Scientist: The target is a TatD family deoxyribonuclease from Bacteroidales: MIDSHSHIYSAEFDADRDQVVRRAREAGVTHVILPNENLASLERLAAMHERWPGYVSMTIGLHPEEIGPDYEHELEAMHRKLLAAAACRYVAVGEIGIDLYWDASRRDEQMQALDTQLHWCKEAGIPFIMHCRKGLDECLAVLDNFGEPLPRGVFHSFTGTAAQVEAVRRRGDFYFGVNGIVTFKKSDVPALLPVIGLERILLETDSPYLAPVPKRGTRNESCNIPLVAACVARHLGVSVDEVERATDAGVRDLFFNRREVPHYAGGHDD

The starting nanobody, numbered sequentially along its chain, is: QVQLVETGGGLVQPGGSLRLSCTASGFDVEENDMTWYRQAPGKQRELVAVIDDEEDTTNYTDSVRGRFTISRDNTKNMVYLQMNSLKPEDTAVYYCNVVGRRSWGQGTQVTVSS

Co-folded model of the target and the binder:
């Protein structure tokens, strides 16, 4: 199983990060995608990629909540890093998008940053990882005004309506991220699973956030992916093995252009 | 605008008690999982307590379990942390937040010293 969206590089894991990775591996998690947040956090992704070669994949991008007054300078610096990078160093431009739930005052800056970073996807030939919270209309407006064929991508942590799934799907053949929210008692995400379809679902944790039932209230970890997968399997009436095969194939298709997903071949505590 | 304002910190002797308050605006506390974090000097911010949005199920980090209690008042849009049997190791800046939010308030300083 693959965790397609985890921030296990974050400082919240500094005390036990290697054990977090070992628990994930013991639980059958074979790869983890690391969505970037800002210029400063790139160093944390790189350190983790060096520590766990072939187990984690790097991304590059400016998260919509990280859009501050100096965002254009930060974008320019990250763009130079992307252009200088060896092929396959970054598997996606992410985490990018729109978040108007926490702070709507930078809506126009978020939309401009999203457009800029979608062009990085085209330049580098890599997909996007989209964050969208209370801003899907703004996100779709950026896609509609892009002016050329859209890059491929995933809408991470999708919690919208069936009509919103169809609105996204009319713009392109996108994946949808499903995390611990699918296990929550009040969640409407289970009803979205058949609308999305298993072949367009990616499993994720969004660690440290959104620990699935029965782990609610703990710091989430990639080792919790099997709980998300079991919930998806139950609601779709398929086996966990079918969920694993379909979602792993989706990660391979989206982030690796159907090449083999890298394997960790090196030393853990051995 | 979403804002979370932490209050109720202070200086207290070991074994003492404090009650922290978090005033939320721009969103509903009732609809979210709410958290308390703390950051000691020179250390990383760590999760202390959480209360979920479904049945007010609570969870705590092991070092505070049985001493701290998270609660909320949905009518006032507030979250609380009752801290009992305080130890010097509890000295930190305490932050209220909501799951998924990346921005932090100023926090409230708790100092446990004899």
């Amino acid at each position: 199983m693959i965790d397609s969206h985890s921030h296990i590089y974050s400082a919240e894991f500094d005390a036990d990060r290697d054990q977090v990775v070992r628990r994930a591996r013991e639980a059958g998690v074979t790869h983890v995608i690391l969505p970037n947040e800002n210029l400063a956090s790139l160093e944390r992704l790189a350190a983790m990629h060096e520590r766990w070669p072939g187990y984690v994949s790097m991304t590059i991008g400016l998260h919509p909540e990280e859009i501050g007054p100096d965002y254009e300078h930060e974008l320019e610096a990250m763009h130079r890093k992307l252009l200088a990078a060896a092929a396959c160093r970054y598997v996606a431009v992410g985490e990018i998008g729109i978040d108007l739930y926490w702070d709507a005052s930078r809506r126009d800056e978020q939309m401009q940053a999203l457009d800029t970073q979608l062009h990085w996807c085209k330049e580098a030939g890599i997909p996007f990882i989209m964050h969208c919270r209370k801003g899907l209309d703004e996100c779709l407006a950026v896609l509609d005004n892009f002016g050329e064929p859209l890059p491929r991508g995933v809408f991470h942590s999708f919690t919208g309506t069936a009509a919103q799934v169809e609105a996204v799907r009319r713009r392109g053949d996108f994946y949808f991220g499903v995390n611990g929210i699918v296990t929550f008692k009040k969640s409407d995400v289970p009803a979205l699973l058949p609308v999305i379809g298993l072949e367009r679902i990616l499993l994720e944790t969004d660690s440290p956030y959104l620990a699935p039932v029965p782990k609610r209230g703990t710091r989430n970890e990639s080792c919790n992916i099997p709980l998300v997968a079991a919930c998806v399997a139950r609601h779709l009436g398929v086996s966990v093995d079918e969920v694993e095969r379909a979602t792993d194939a989706g990660v391979r298709d989206l982030f690796f252009n159907r090449r083999e997903v890298p394997h960790y071949a090196g030393g853990h505590d051995d | 605008q979403v804002q979370l304002v932490e209050t109720g910190g202070g200086l207290v002797q070991p074994g003492g008690s404090l009650r922290l308050s978090c005033t939320a605006s721009g969103f509903d506390v009732e609809e979210n999982d709410m958290t308390w974090y703390r950051q000691a000097p020179g250390k990383q911010r760590e999760l202390v307590a959480v209360i979920d949005d479904e049945e007010d199920t609570t969870n705590y980090t092991d070092s505070v379990r049985g001493r701290f209690t998270i609660s909320r008042d949905n009518t006032k849009n507030m979250v609380y942390l009752q801290m009992n049997s305080l130890k010097p190791e509890d000295t930190a800046v305490y932050y209220c937040n909501v799951v998924g939010r990346r921005s932090w308030g100023q926090g409230t300083q708790v100092t446990v010293s004899s």

How does it sit?

Colleague: Every structure and binding outcome here is computed, not measured. The binder's CDR1 touches target Y101, and its acidic D33, D53, E54 and E55 pair with target R216 and K185. CDR3 packs against target W102 and extends R102 toward target E37, E65 and E95.

Scientist: The opening round changes CDR3: R to Y at position 101 and R to D at 102. Which way does that push binding?

Colleague: Downward, as predicted. Binder R101 lay against target W102, and R102 made salt bridges. The variant has no reliable pose, though aspartate would plausibly be repelled by those target glutamates.

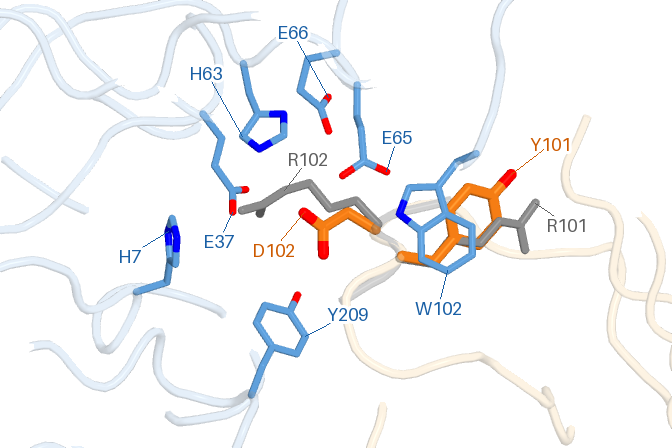
R to Y at 101 and R to D at 102, overlaid on the earlier pose near target E37, E65 and W102, with old side chains gray, new ones orange and target residues blue. Dashes in these pictures mark polar contacts in a single prediction; the text counts only contacts that most of the models share.

Scientist: Tighter or looser after T to P at position 58, V to T at 99 and R to H at 102?

Colleague: Tighter, in the model, so this becomes the incumbent. Binder H102 gives up arginine's salt bridges but still packs against target E37, H63 and E65, and adds a hydrogen bond to E66. Binder position 99 switches from target L210 to Y209, while 58 stays out of steady contact. No single mutation can take the credit.

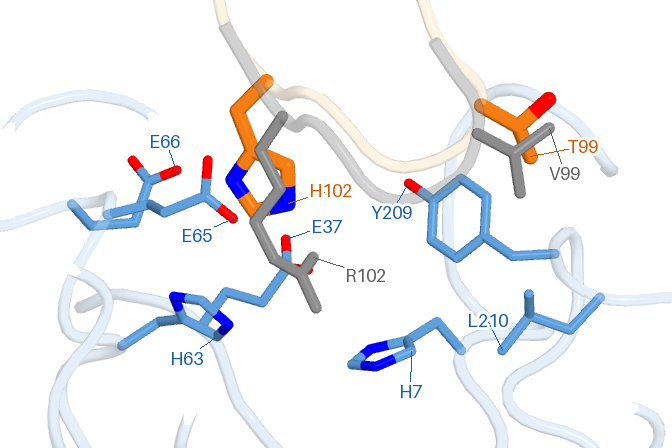
R to H at 102 and V to T at 99, with target H63, E65, E66, Y209 and L210.

Scientist: If built, would N to E at position 32 beat the incumbent?

Colleague: Most likely, by the prediction, and it carries forward. This CDR1 residue keeps its hydrogen bond to target Y101, now packs against Y101 and W102, and forms a salt bridge with R133. Extra reach and negative charge probably both help.

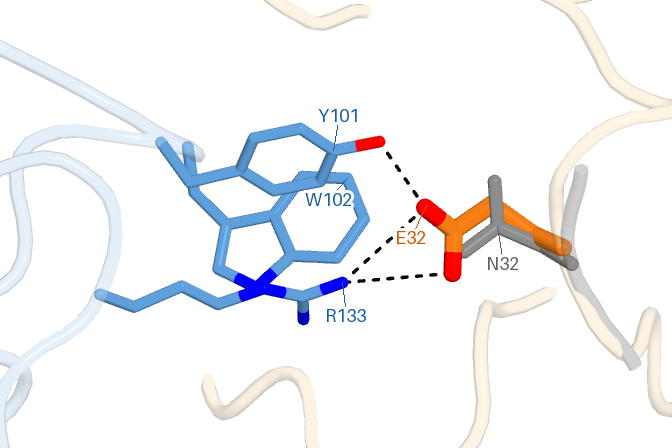
N to E at 32, with target Y101, W102 and R133.

Scientist: Where do E to W at position 32, D to W at 53 and E to W at 55 send binding?

Colleague: Steeply downward, in the model, with no dependable pose. These binder acids paired with target R133, R216 and K185, respectively. Bulky, neutral tryptophans cannot replace those salt bridges and may also crowd the interface.

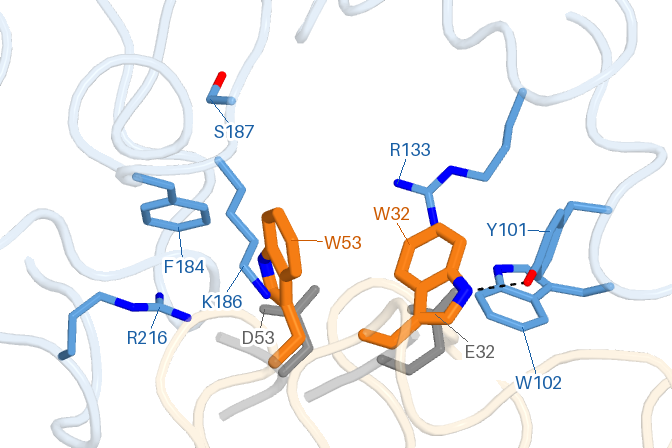
E to W at 32 and D to W at 53, with target Y101, R133 and R216.

Scientist: Tighter or looser with F to I at position 27 and D to N at 56?

Colleague: Much tighter, as computed, and both stay. In CDR1, F27 had come to rest on target W102; I27 packs against Y101 instead, and binder V2 regains a backbone hydrogen bond to W102. Binder 56, previously without steady contact, grazes target R216, while E55 loses its bridge to target K185. A better fit around the aromatic pair may contribute, but the mutations aren't separated.

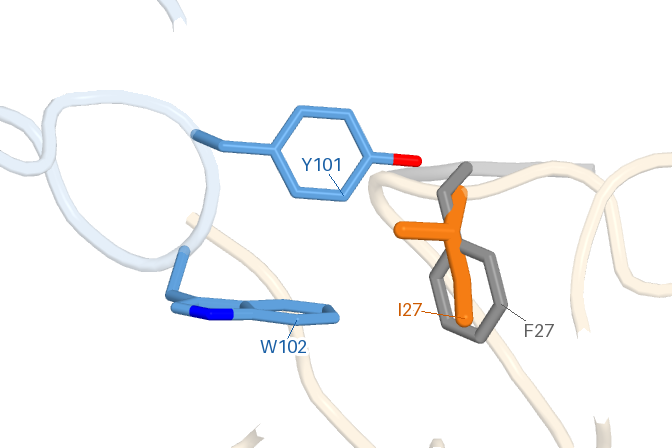
F to I at 27, with target Y101 and W102.

Scientist: Would D to T at position 52 with E to D at 55 outdo the incumbent?

Colleague: Probably not; it's predicted to fall short. Binder T52 still packs against target R216 but loses aspartate's salt bridge. Neither acid at 55 makes steady contact, though neighbouring E54 loses a backbone hydrogen bond to target K185.

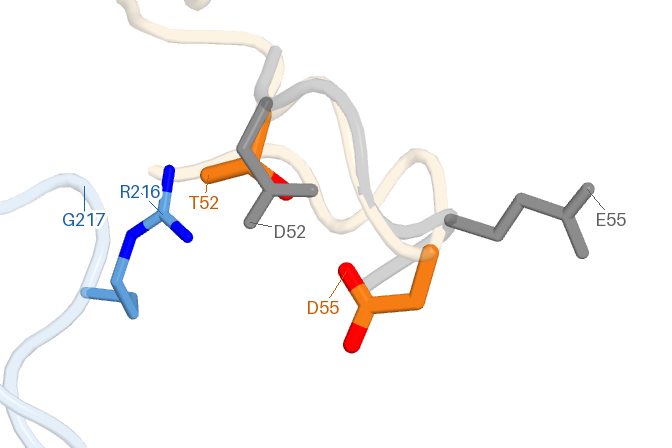
D to T at 52 and E to D at 55, with target R216 and G217.

Scientist: And which direction for D to T at position 52 with T to P at 57?

Colleague: Predicted binding stays about level, so the incumbent stands. Binder 52 again loses its salt bridge, and 57 has no steady contact either way. Binder E54 loses its hold on target F184 and the K185 backbone, but E55 pairs with K185 and N56 packs against R216, perhaps compensating.

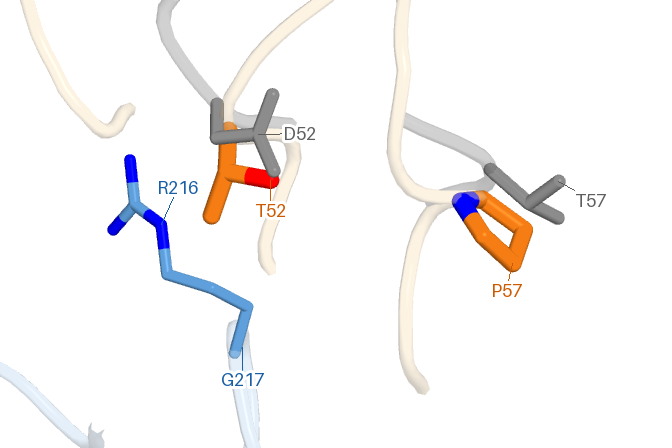
D to T at 52 and T to P at 57, with target R216 and G217.

Scientist: Tighter or looser after N to V at position 56, V to L at 98 and H to N at 102?

Colleague: Far looser, the model says, and it cannot settle on a pose. Binder N56 grazed target R216, V98 packed against W102, and H102 lay against E37, H63 and E65. Leucine may be too large or asparagine too small, but the cause is unresolved.

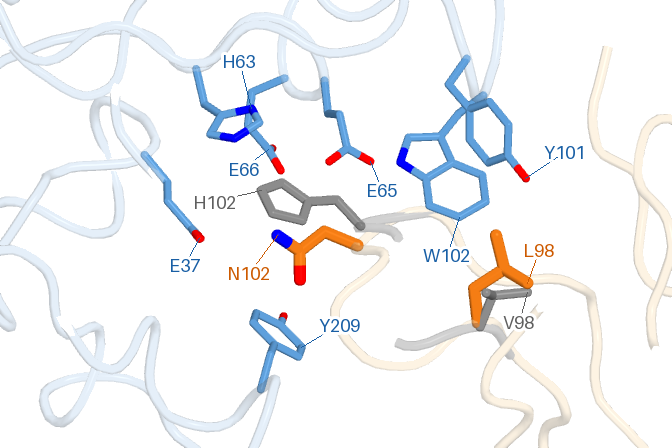
H to N at 102 and V to L at 98, overlaid on the earlier pose near target H63, E65 and W102.

Scientist: Would E to Y at position 54, T to Y at 99 and G to I at 100 beat the incumbent?

Colleague: Probably not; predicted binding falls far short, without a credible pose. Binder E54 gripped target F184 through K186 and paired with R216, a charge match tyrosine lacks. Binder T99 and G100 sat by target Y209, where larger side chains may not fit.

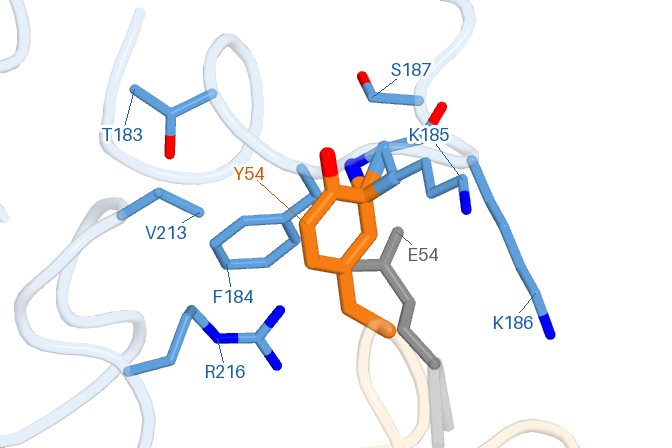
E to Y at 54, with target F184, K185, K186 and R216.

Scientist: Which way does D to S at position 53 move binding on its own?

Colleague: Sharply downward, as modelled. Aspartate formed a salt bridge with target R216, which serine only brushes. Binder E54 loses its bridge to R216 too, so this loop seems to need a firm hold there.

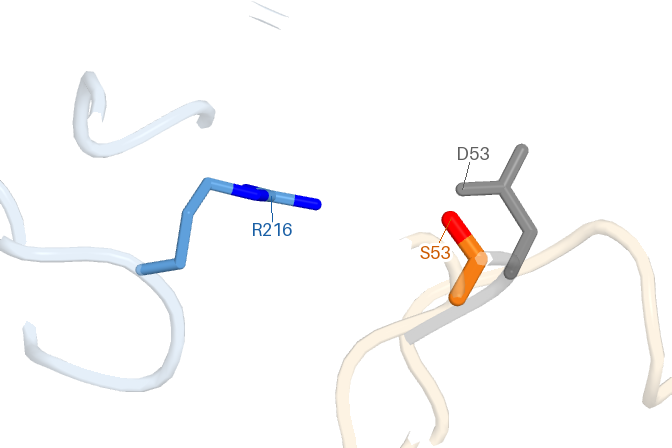
D to S at 53, with target R216.

Scientist: Tighter or looser with V to T at position 50, G to D at 100 and H to R at 102?

Colleague: Looser, by prediction. Binder T50 adds a hydrogen bond to target G217's backbone, and R102 recovers its salt bridges while losing the bond to target E66. But binder D100 brings negative charge near target D206, and framework Y37 loses target E12. Those costs may outweigh the gains.

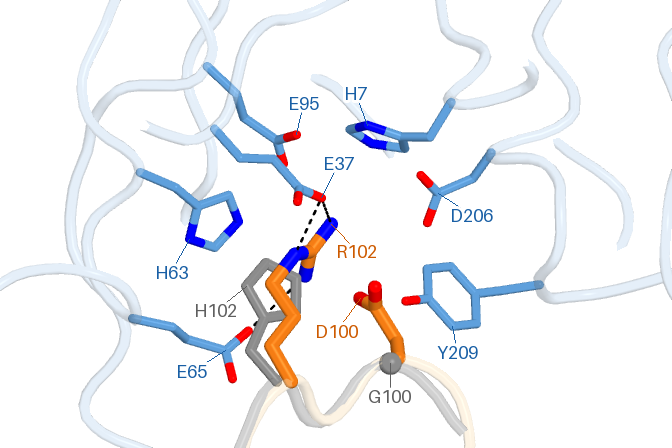
H to R at 102 and G to D at 100, with target E37, E65, E95 and D206.

Scientist: Would E to D at position 55 alone top the incumbent?

Colleague: Probably not; it's predicted to trail badly. Binder E55 had no steady contact, and D55 merely skims target K185. Binder E54 again loses a backbone bond to K185, but the contacts don't explain so large a drop.

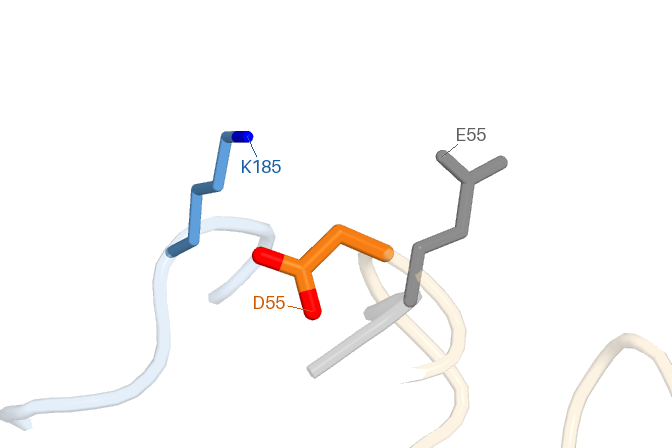
E to D at 55, with target K185.

Scientist: Where do D to T at position 52, D to S at 53 and T to P at 57 take binding together?

Colleague: Upward, in the model, giving a new incumbent. Both aspartates' salt bridges to target R216 go, but binder T52 packs against it, S53 hydrogen-bonds to it and N56 binds its backbone. Serine alone hurt and the other pair was neutral, so the mutations depend on each other. Perhaps P57, without steady contact itself, shapes the loop.

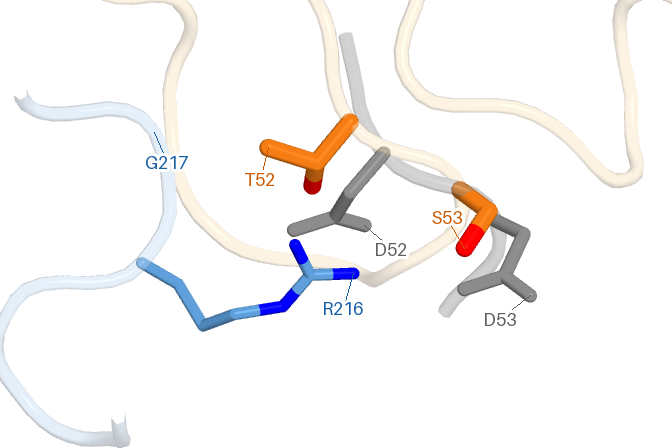
D to S at 53 and D to T at 52, with target R216 and G217.

Scientist: Tighter or looser after D to W at position 33, N to E at 56 and H to Q at 102?

Colleague: Much looser, as predicted, with no trustworthy pose. Binder D33 and N56 both held target R216, and H102 bonded to E65 and E66. Disturbing both patches could explain it, though no mutation is isolated.

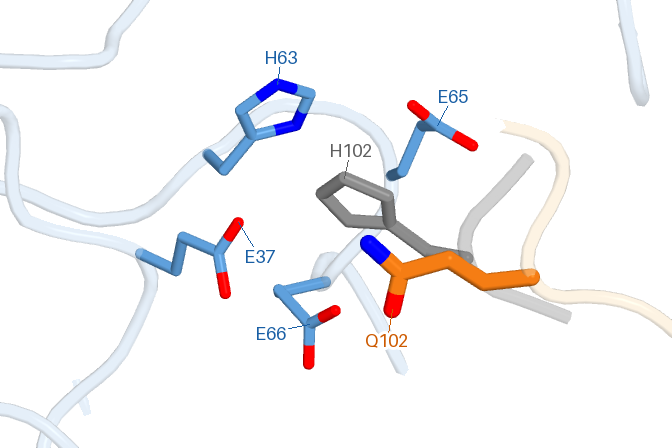
H to Q at 102, with target E37, H63, E65 and E66.

Scientist: Which design comes out best overall?

Colleague: The one from round thirteen, with a confident modelled interface and predicted binding far better than the start's: QVQLVETGGGLVQPGGSLRLSCTASGIDVEEEDMTWYRQAPGKQRELVAVITSEENPPNYTDSVRGRFTISRDNTKNMVYLQMNSLKPEDTAVYYCNVTGRHSWGQGTQVTVSS

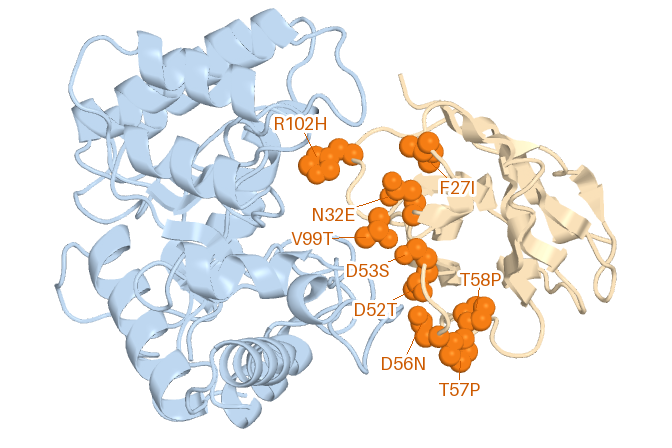
The final complex, target pale blue and binder pale orange, with side chains changed from the start as orange spheres.

Scientist: So what does this target want?

Colleague: Around target R216 and K185, the predictions favor binder acids at 33 and 54, with small polar T52, S53 and N56 alongside P57. Against target Y101 and W102, they favor hydrophobic I27 and V98, with E32 hydrogen-bonding to Y101. Binder T99 suits target Y209, and H102 suits the patch around H63, E65 and E66. They disfavor shortening binder E55 or removing D53's charge alone and, less certainly since these came in groups, acids at 100 or 102 and bulky aromatics replacing the interface acids.